User: What surface does this 94-residue minibinder cover on its target, a DUF4298 domain-containing protein?

Target: MKKDVIENEKRLNELTDLLNELNEVLDKLEAKTEDLNKLKEYYISEEYMNDVDISNETDEYDDIACGVLSEDLAYDLLGDSHQTSIRMLEIATKMIKEY

Starting binder: SRAEEIQRYSELVQRLIARTARGAKENPERALYFQRLGMEMLVILGKMGGSPDQLRQVYQALLGAAEKAFADDQEKLAEVKAEILRNYEIARAQ

Computed backbone of the complex, before any changes:
């Protein structure tokens, strides 16, 4: 049916575009996996505590952005990254099962 | 001093552990992830030379936060407590 061809051509184009966009972002994320782990290791480290102390007690770090030394920003990023990883597994499982 | 640094780290760890129960009802996987970070920090405290009392305080903080975070899932709570105990033993062995 001509209607079926039109509908499925639209689906093909939209899903192709979506998958291409997803793969571009996944490539970037995969390239940053080591950086994410290094951020986690820093956040739980003795060095982090020492840097927080330096930042609070001196002016040594006043000329740089210190958002990473806040308890909230790194904590929230690490948690959000973990939750997104779980979501990615759930979506992938759904796609494979329905395949 | 080194002893003061170890005590400050112990206090930092306990503050971070206390946060793990917040929002756990809505997001238990996120709470579990942070519980495991707290366990890694307990082992780090052991490697730094944390005293038996300091290690026990962090261990008890992990247990308390886990009880709040997983109150509605007793099987999960038991599993998490066993994992906390294993990491406490590792920390004590440092």
């Amino acid at each position: 049916m001509k209607k079926d061809v039109i509908e499925n051509e639209k689906r093909l184009n939209e899903l192709t575009d979506l998958l291409n966009e997803l793969n571009e972002v996944l490539d970037k994320l995969e390239a940053k996996t080591e950086d994410l782990n290094k951020l986690k290791e820093y956040y739980i480290s003795e060095e982090y505590m020492n840097d927080v102390d330096i930042s609070n007690e001196t002016d040594e770090y006043d000329d740089i952005a210190c958002g990473v030394l806040s308890e909230d920003l790194a904590y929230d990023l690490l948690g959000d990254s973990h939750q997104t990883s779980i979501r990615m597994l759930e979506i992938a499982t759904k796609m494979i099962k329905e395949y | 001093s080194r002893a003061e640094e170890i005590q400050r780290y112990s206090e930092l760890v306990q503050r971070l552990i206390a946060r793990t129960a917040r929002g756990a009802k809505e997001n238990p996987e996120r709470a579990l992830y942070f519980q495991r970070l707290g366990m890694e920090m307990l082992v780090i405290l052991g490697k730094m030379g944390g005293s038996p009392d300091q290690l026990r305080q962090v261990y008890q903080a992990l247990l308390g936060a886990a009880e709040k975070a997983f109150a509605d899932d007793q099987e999960k709570l038991a599993e998490v407590k066993a994992e906390i105990l294993r990491n406490y033993e590792i920390a004590r062995a440092q």

Model: Two binder helices cover a mostly helical surface, where acidic side chains accompany the target's Y43, I44, Y48, M49 and Y75. All structures and binding outcomes here are computed predictions, not measurements.

User: In the binder's first helix, E4 has no steady contact and E5 sits near target E46. What do E4R and E5K do?

Model: The variant outperforms the start in silico and becomes the running best. K5 rests against target M49, while R4 finds no steady partner. Relieving repulsion from this acidic surface may help, though neither mutation is isolated.

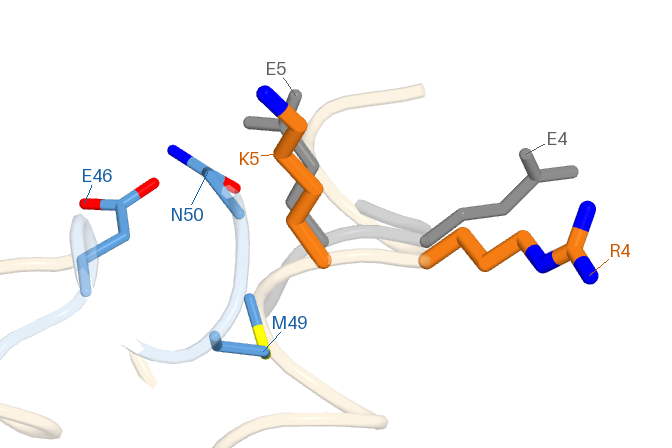
E4R and E5K near target E46, M49 and N50, with old side chains gray, new ones orange and target residues blue. Dashes in these pictures mark polar contacts in a single prediction; a bond that most other predictions lack is treated as absent in the text.

User: How about K5M with R19E? K5 touches target M49; R19, in the first helix, salt-bridges target D72 and leans on Y75.

Model: It is expected to be a much weaker binder than the running best, with no reliable pose. Glutamate at 19 probably repels target D72.

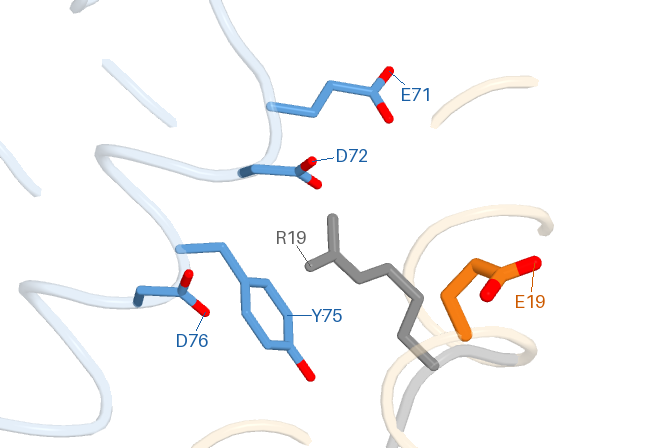
R19E overlaid on the earlier pose, beside target D72 and Y75.

User: R2 pairs with target E46, and R19 with target D72. What of R2E plus R19H?

Model: This underperforms badly in silico, and its placement is uncertain. A reversed charge and a mostly neutral histidine could forfeit both salt bridges.

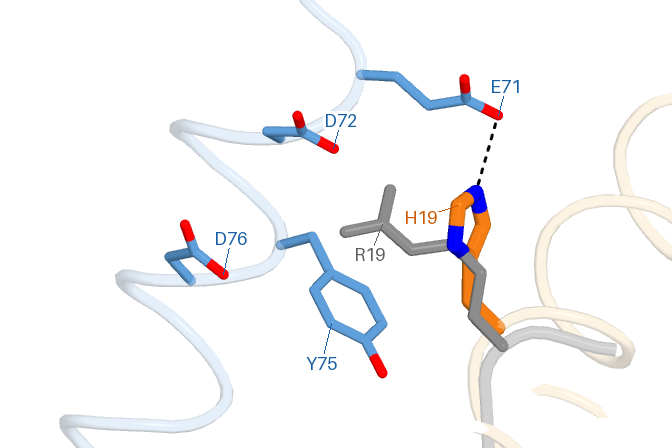
R19H with target E71, D72, Y75 and D76.

User: And R30N with M48N, in the second helix? R30 salt-bridges target D76 and D80 and hydrogen-bonds to G79 and Q83; M48 touches target E46.

Model: Much weaker binding is expected. No dependable complex emerges, perhaps because asparagine lacks the reach and charge of R30.

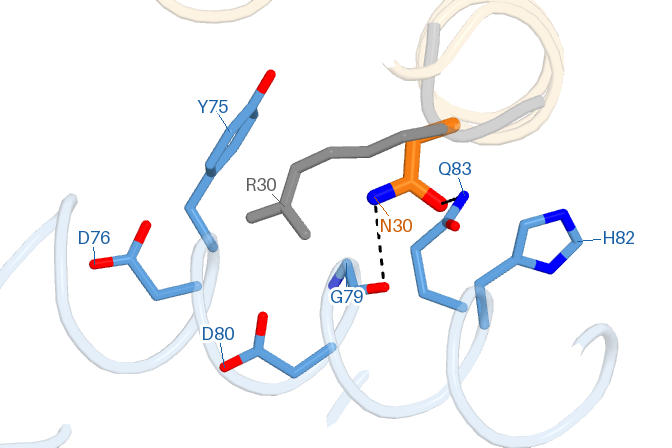
R30N among target D76, G79, D80 and Q83.

User: Suppose R19Q and R30T replace both arginines that pair with target D72, D76 and D80.

Model: The variant greatly underperforms in silico, without a settled pose. Neutral side chains can hydrogen-bond, but probably cannot substitute for those charge pairs.

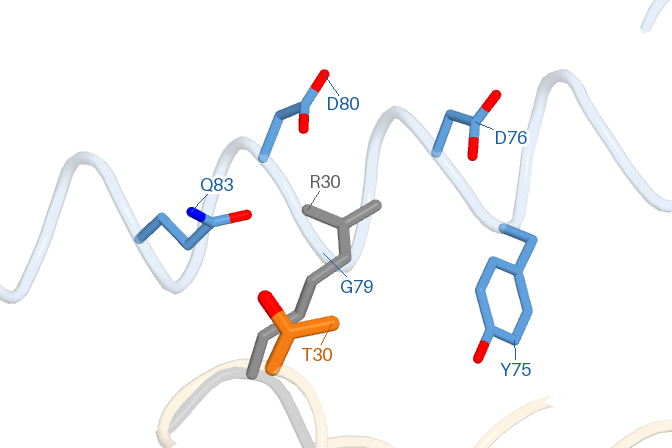
R30T overlaid on the earlier pose, near target D76 and D80.

User: What about R8S and F34V? R8 pairs with target D53, and F34 lies against target Y75 and G79.

Model: A far weaker binder is expected, with no trustworthy placement. Serine cannot form the salt bridge, and valine may be too short to fill the space.

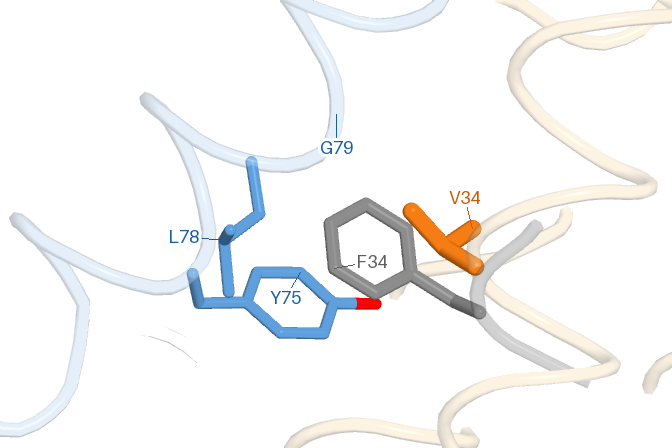
F34V beside target Y75, L78 and G79.

User: Y9 hydrogen-bonds to the target's I44 backbone and touches its M49. How does Y9L fare with R8L, which replaces target D53's partner?

Model: In silico it underperforms by a wide margin. The pose is unresolved, plausibly because leucine supplies neither polar interaction.

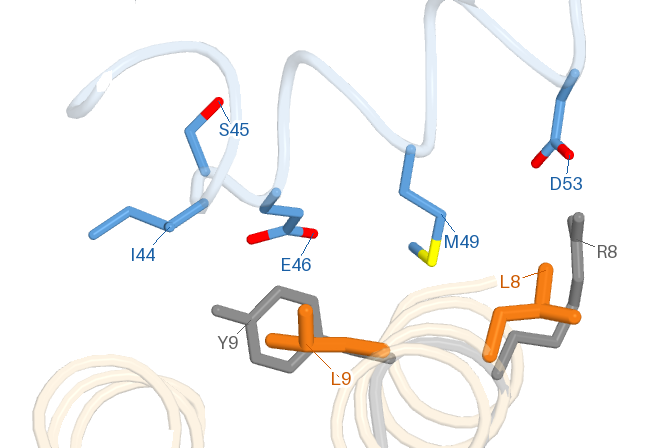
Y9L and R8L overlaid on the earlier pose, near target I44, M49 and D53.

User: L16 contacts target Y43, while N27, in a binder loop, grazes target Q83. What follows from L16E and N27D?

Model: It is expected to be a weaker binder. E16 hydrogen-bonds to target Y43 and D27 still grazes Q83, but binder R15 loses its salt bridge to target E71. Extra negative charge may suit this surface poorly.

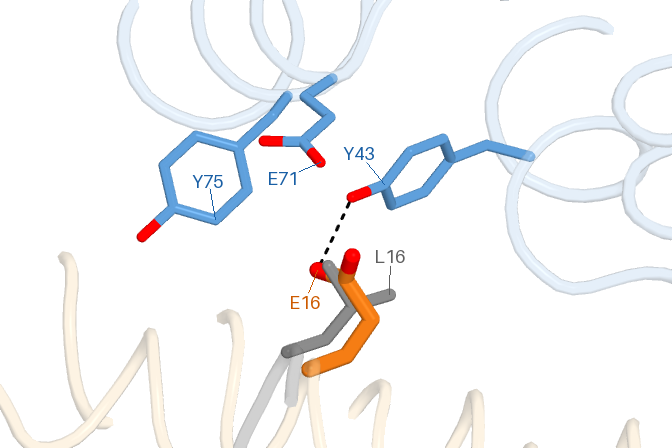
L16E with target Y43, E71 and Y75.

User: Consider Y9F with L37K. Y9 bonds to the target backbone, and L37 rests on target K40 and I44.

Model: The pair underperforms severely in silico, leaving no credible pose. Phenylalanine lacks the hydrogen-bonding hydroxyl, and lysine could repel target K40.

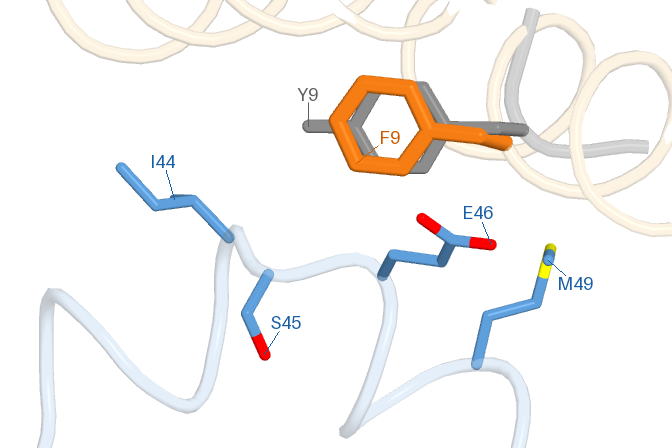
Y9F overlaid on the earlier pose, near target I44 and M49.

User: At opposite ends of the binder's second helix, E29 touches target I86 and M48 target E46. What about E29M and M48H?

Model: Binding is expected to be much weaker, and no pose is convincing. The contacts don't explain why.

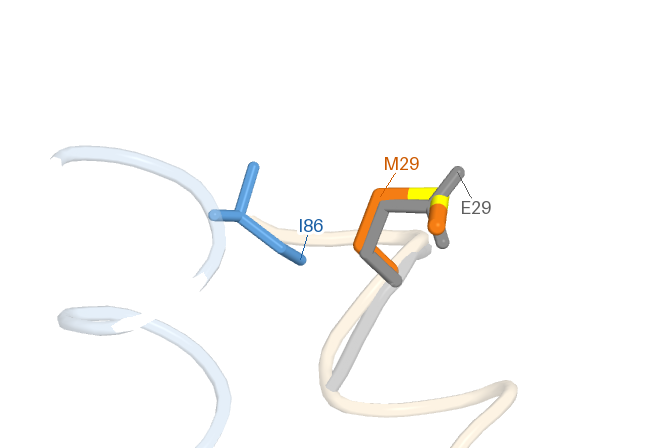
E29M beside target I86.

User: And Y33V with F34E? Y33 lies on target L78 and H82, F34 on target Y75 and G79.

Model: This variant underperforms heavily in silico and cannot be placed reliably. Removing both rings probably loses packing while pushing a charge into a nonpolar spot.

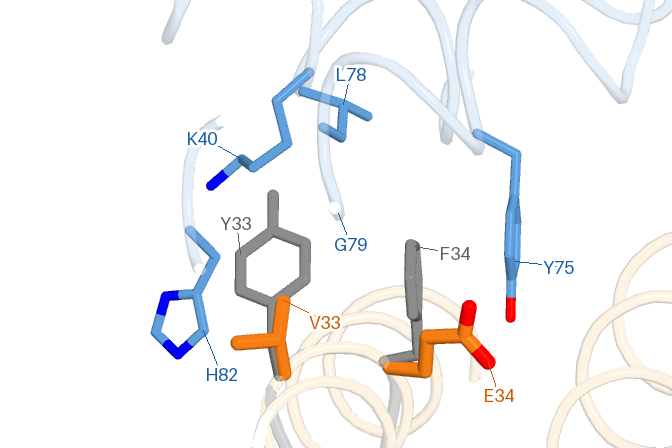
Y33V and F34E overlaid on the earlier pose, near target Y75, L78, G79 and H82.

User: How do R19K and F34L compare? Both old residues touch target Y75, and R19 pairs with target D72.

Model: They roughly match the running best in silico and are not carried forward. K19 keeps the salt bridge, and L34 still meets target Y75 and G79. Positive charge at 19 and sufficient nonpolar bulk at 34 seem to be what matters.

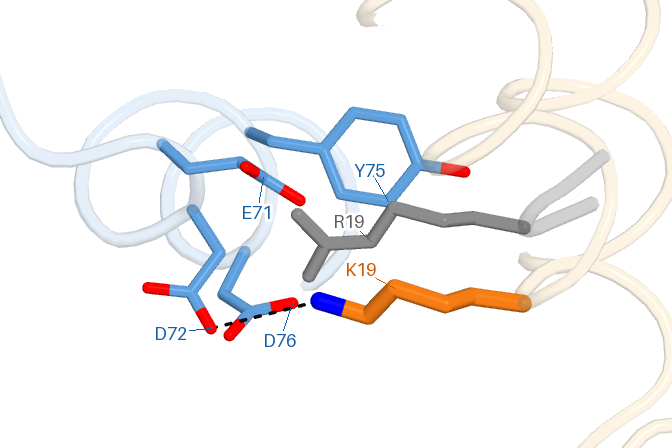
R19K with target E71, D72, Y75 and D76.

User: R15 pairs with target E71, and N27 brushes target Q83. What do R15V and N27Y give?

Model: A much weaker binder is expected, with its position undetermined. Binder R15's lost charge, valine's poor fit to helices or a bulkier loop could each contribute.

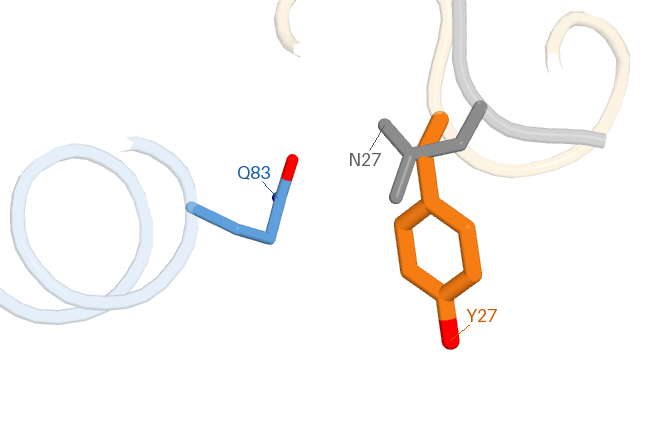
N27Y beside target Q83.

User: What about L12R with M48G? L12, in the first helix, touches target Y48, and M48 touches target E46.

Model: It far outperforms the running best in silico and takes its place. R12 hydrogen-bonds to the target's Y43 backbone and lies along Y48 and M49. G48 hardly reaches target E46, and binder R15 loses its salt bridge. Longer reach at 12 may explain the gain, though trimming 48 could also help.

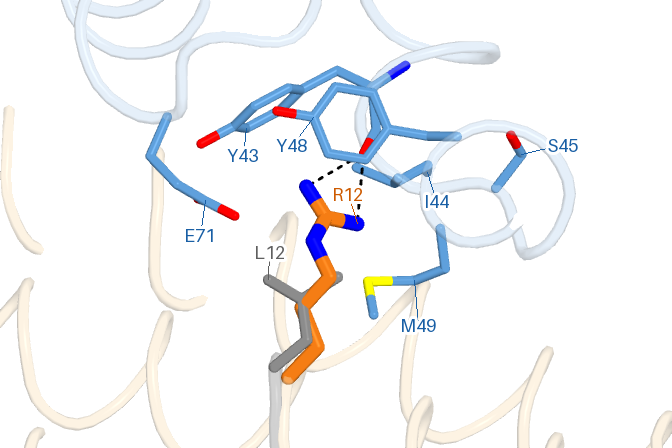
L12R among target Y43, Y48 and M49.

User: From there, what of R12F and Q35I? R12 contacts target Y43, Y48 and M49; Q35, in the second helix, has no steady partner.

Model: This is expected to be a stronger binder, and both mutations carry forward. F12 nestles against target Y43, Y48, M49 and E71, while I35 makes no steady contact. Binder R15 regains target E71 and T20 hydrogen-bonds to target Y75, though binder E40 loses its bridge to target K40. A ring plausibly suits this aromatic patch, but I35 may contribute indirectly.

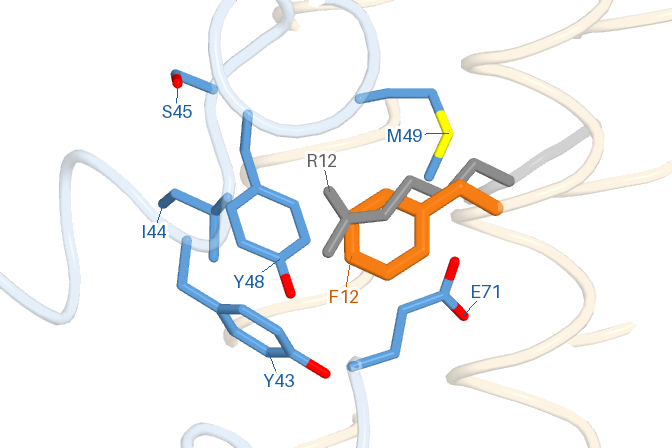
R12F among target Y43, Y48, M49 and E71.

User: And Y9M with Y33Q? Y9 bonds to the target's I44 backbone and touches S45 and E46; Y33 covers target L78 and H82.

Model: In silico, it sharply underperforms the running best. M9 touches target M49 without the backbone bond, while Q33 bonds to the target's L78 backbone and still meets H82. These contacts apparently cannot replace the two tyrosines'.

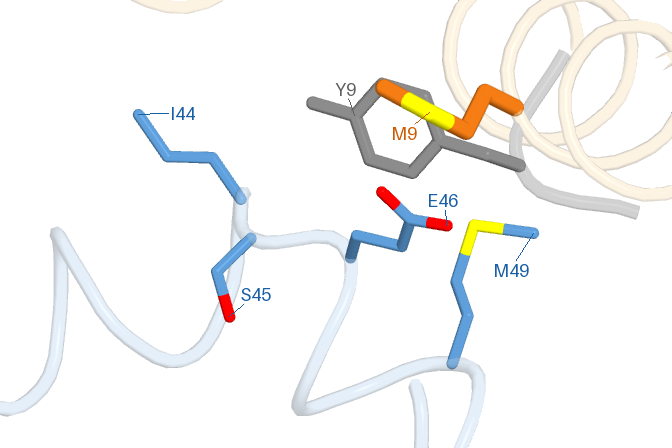
Y9M near target I44, S45, E46 and M49.

User: R2 pairs with target E46, and R19 now with target D72 and D76. What happens with R2K and R19E?

Model: Far weaker binding is expected, with no clear pose. Lysine preserves the charge at 2, so the reversal at 19 is the likelier cause.

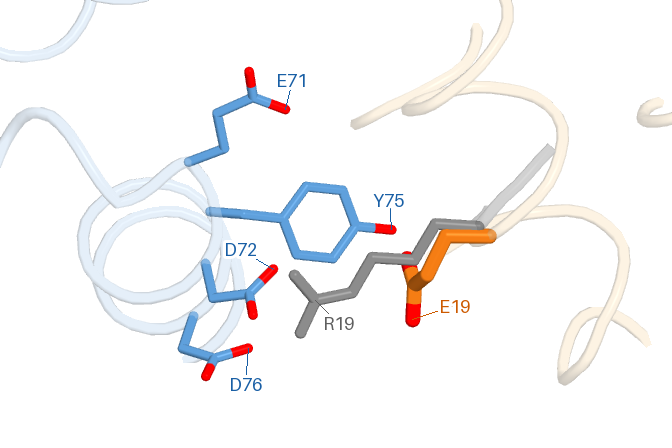
R19E overlaid on the earlier pose, near target D72, Y75 and D76.

User: Which design is best overall?

Model: The one carrying E4R, E5K, L12F, Q35I and M48G, which far outperforms the start in silico and has a confidently predicted interface.

Its sequence: SRARKIQRYSEFVQRLIARTARGAKENPERALYFIRLGMEMLVILGKGGGSPDQLRQVYQALLGAAEKAFADDQEKLAEVKAEILRNYEIARAQ

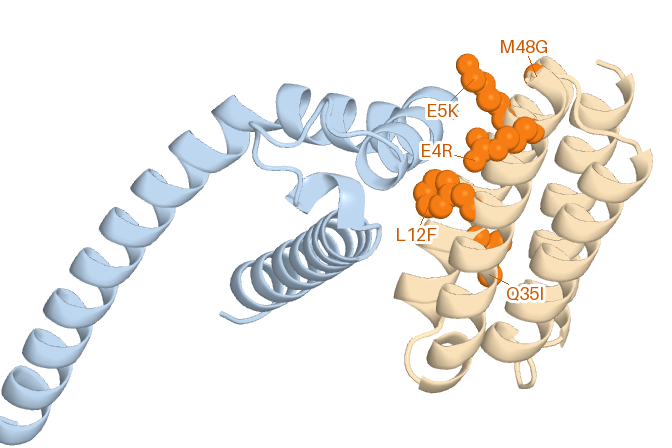
The whole final complex, target pale blue and binder pale orange, with side chains that differ from the start as orange spheres.

User: What does this target want from a binder?

Model: Mutations come in pairs here, so individual roles are inferred. The predictions favor positive side chains facing the target's acids: binder R2 with E46, R4 with E57, R8 with D53, R15 with E71, R19 with D72 and D76, and R30 with D80. Lysine appears acceptable at 19.

They also favor substantial packing: binder F12 against target Y43, Y48 and M49, binder Y33 over target L78 and H82, and phenylalanine or leucine at 34 beside target Y75. Binder L37 and M41 cover the target's I44, whose backbone accepts a hydrogen bond from binder Y9. Position 48 can do without a side chain.

They disfavor neutralizing binder positions 19 or 30, placing acids at 16, 19 or 34, and replacing the tyrosines at 9 and 33.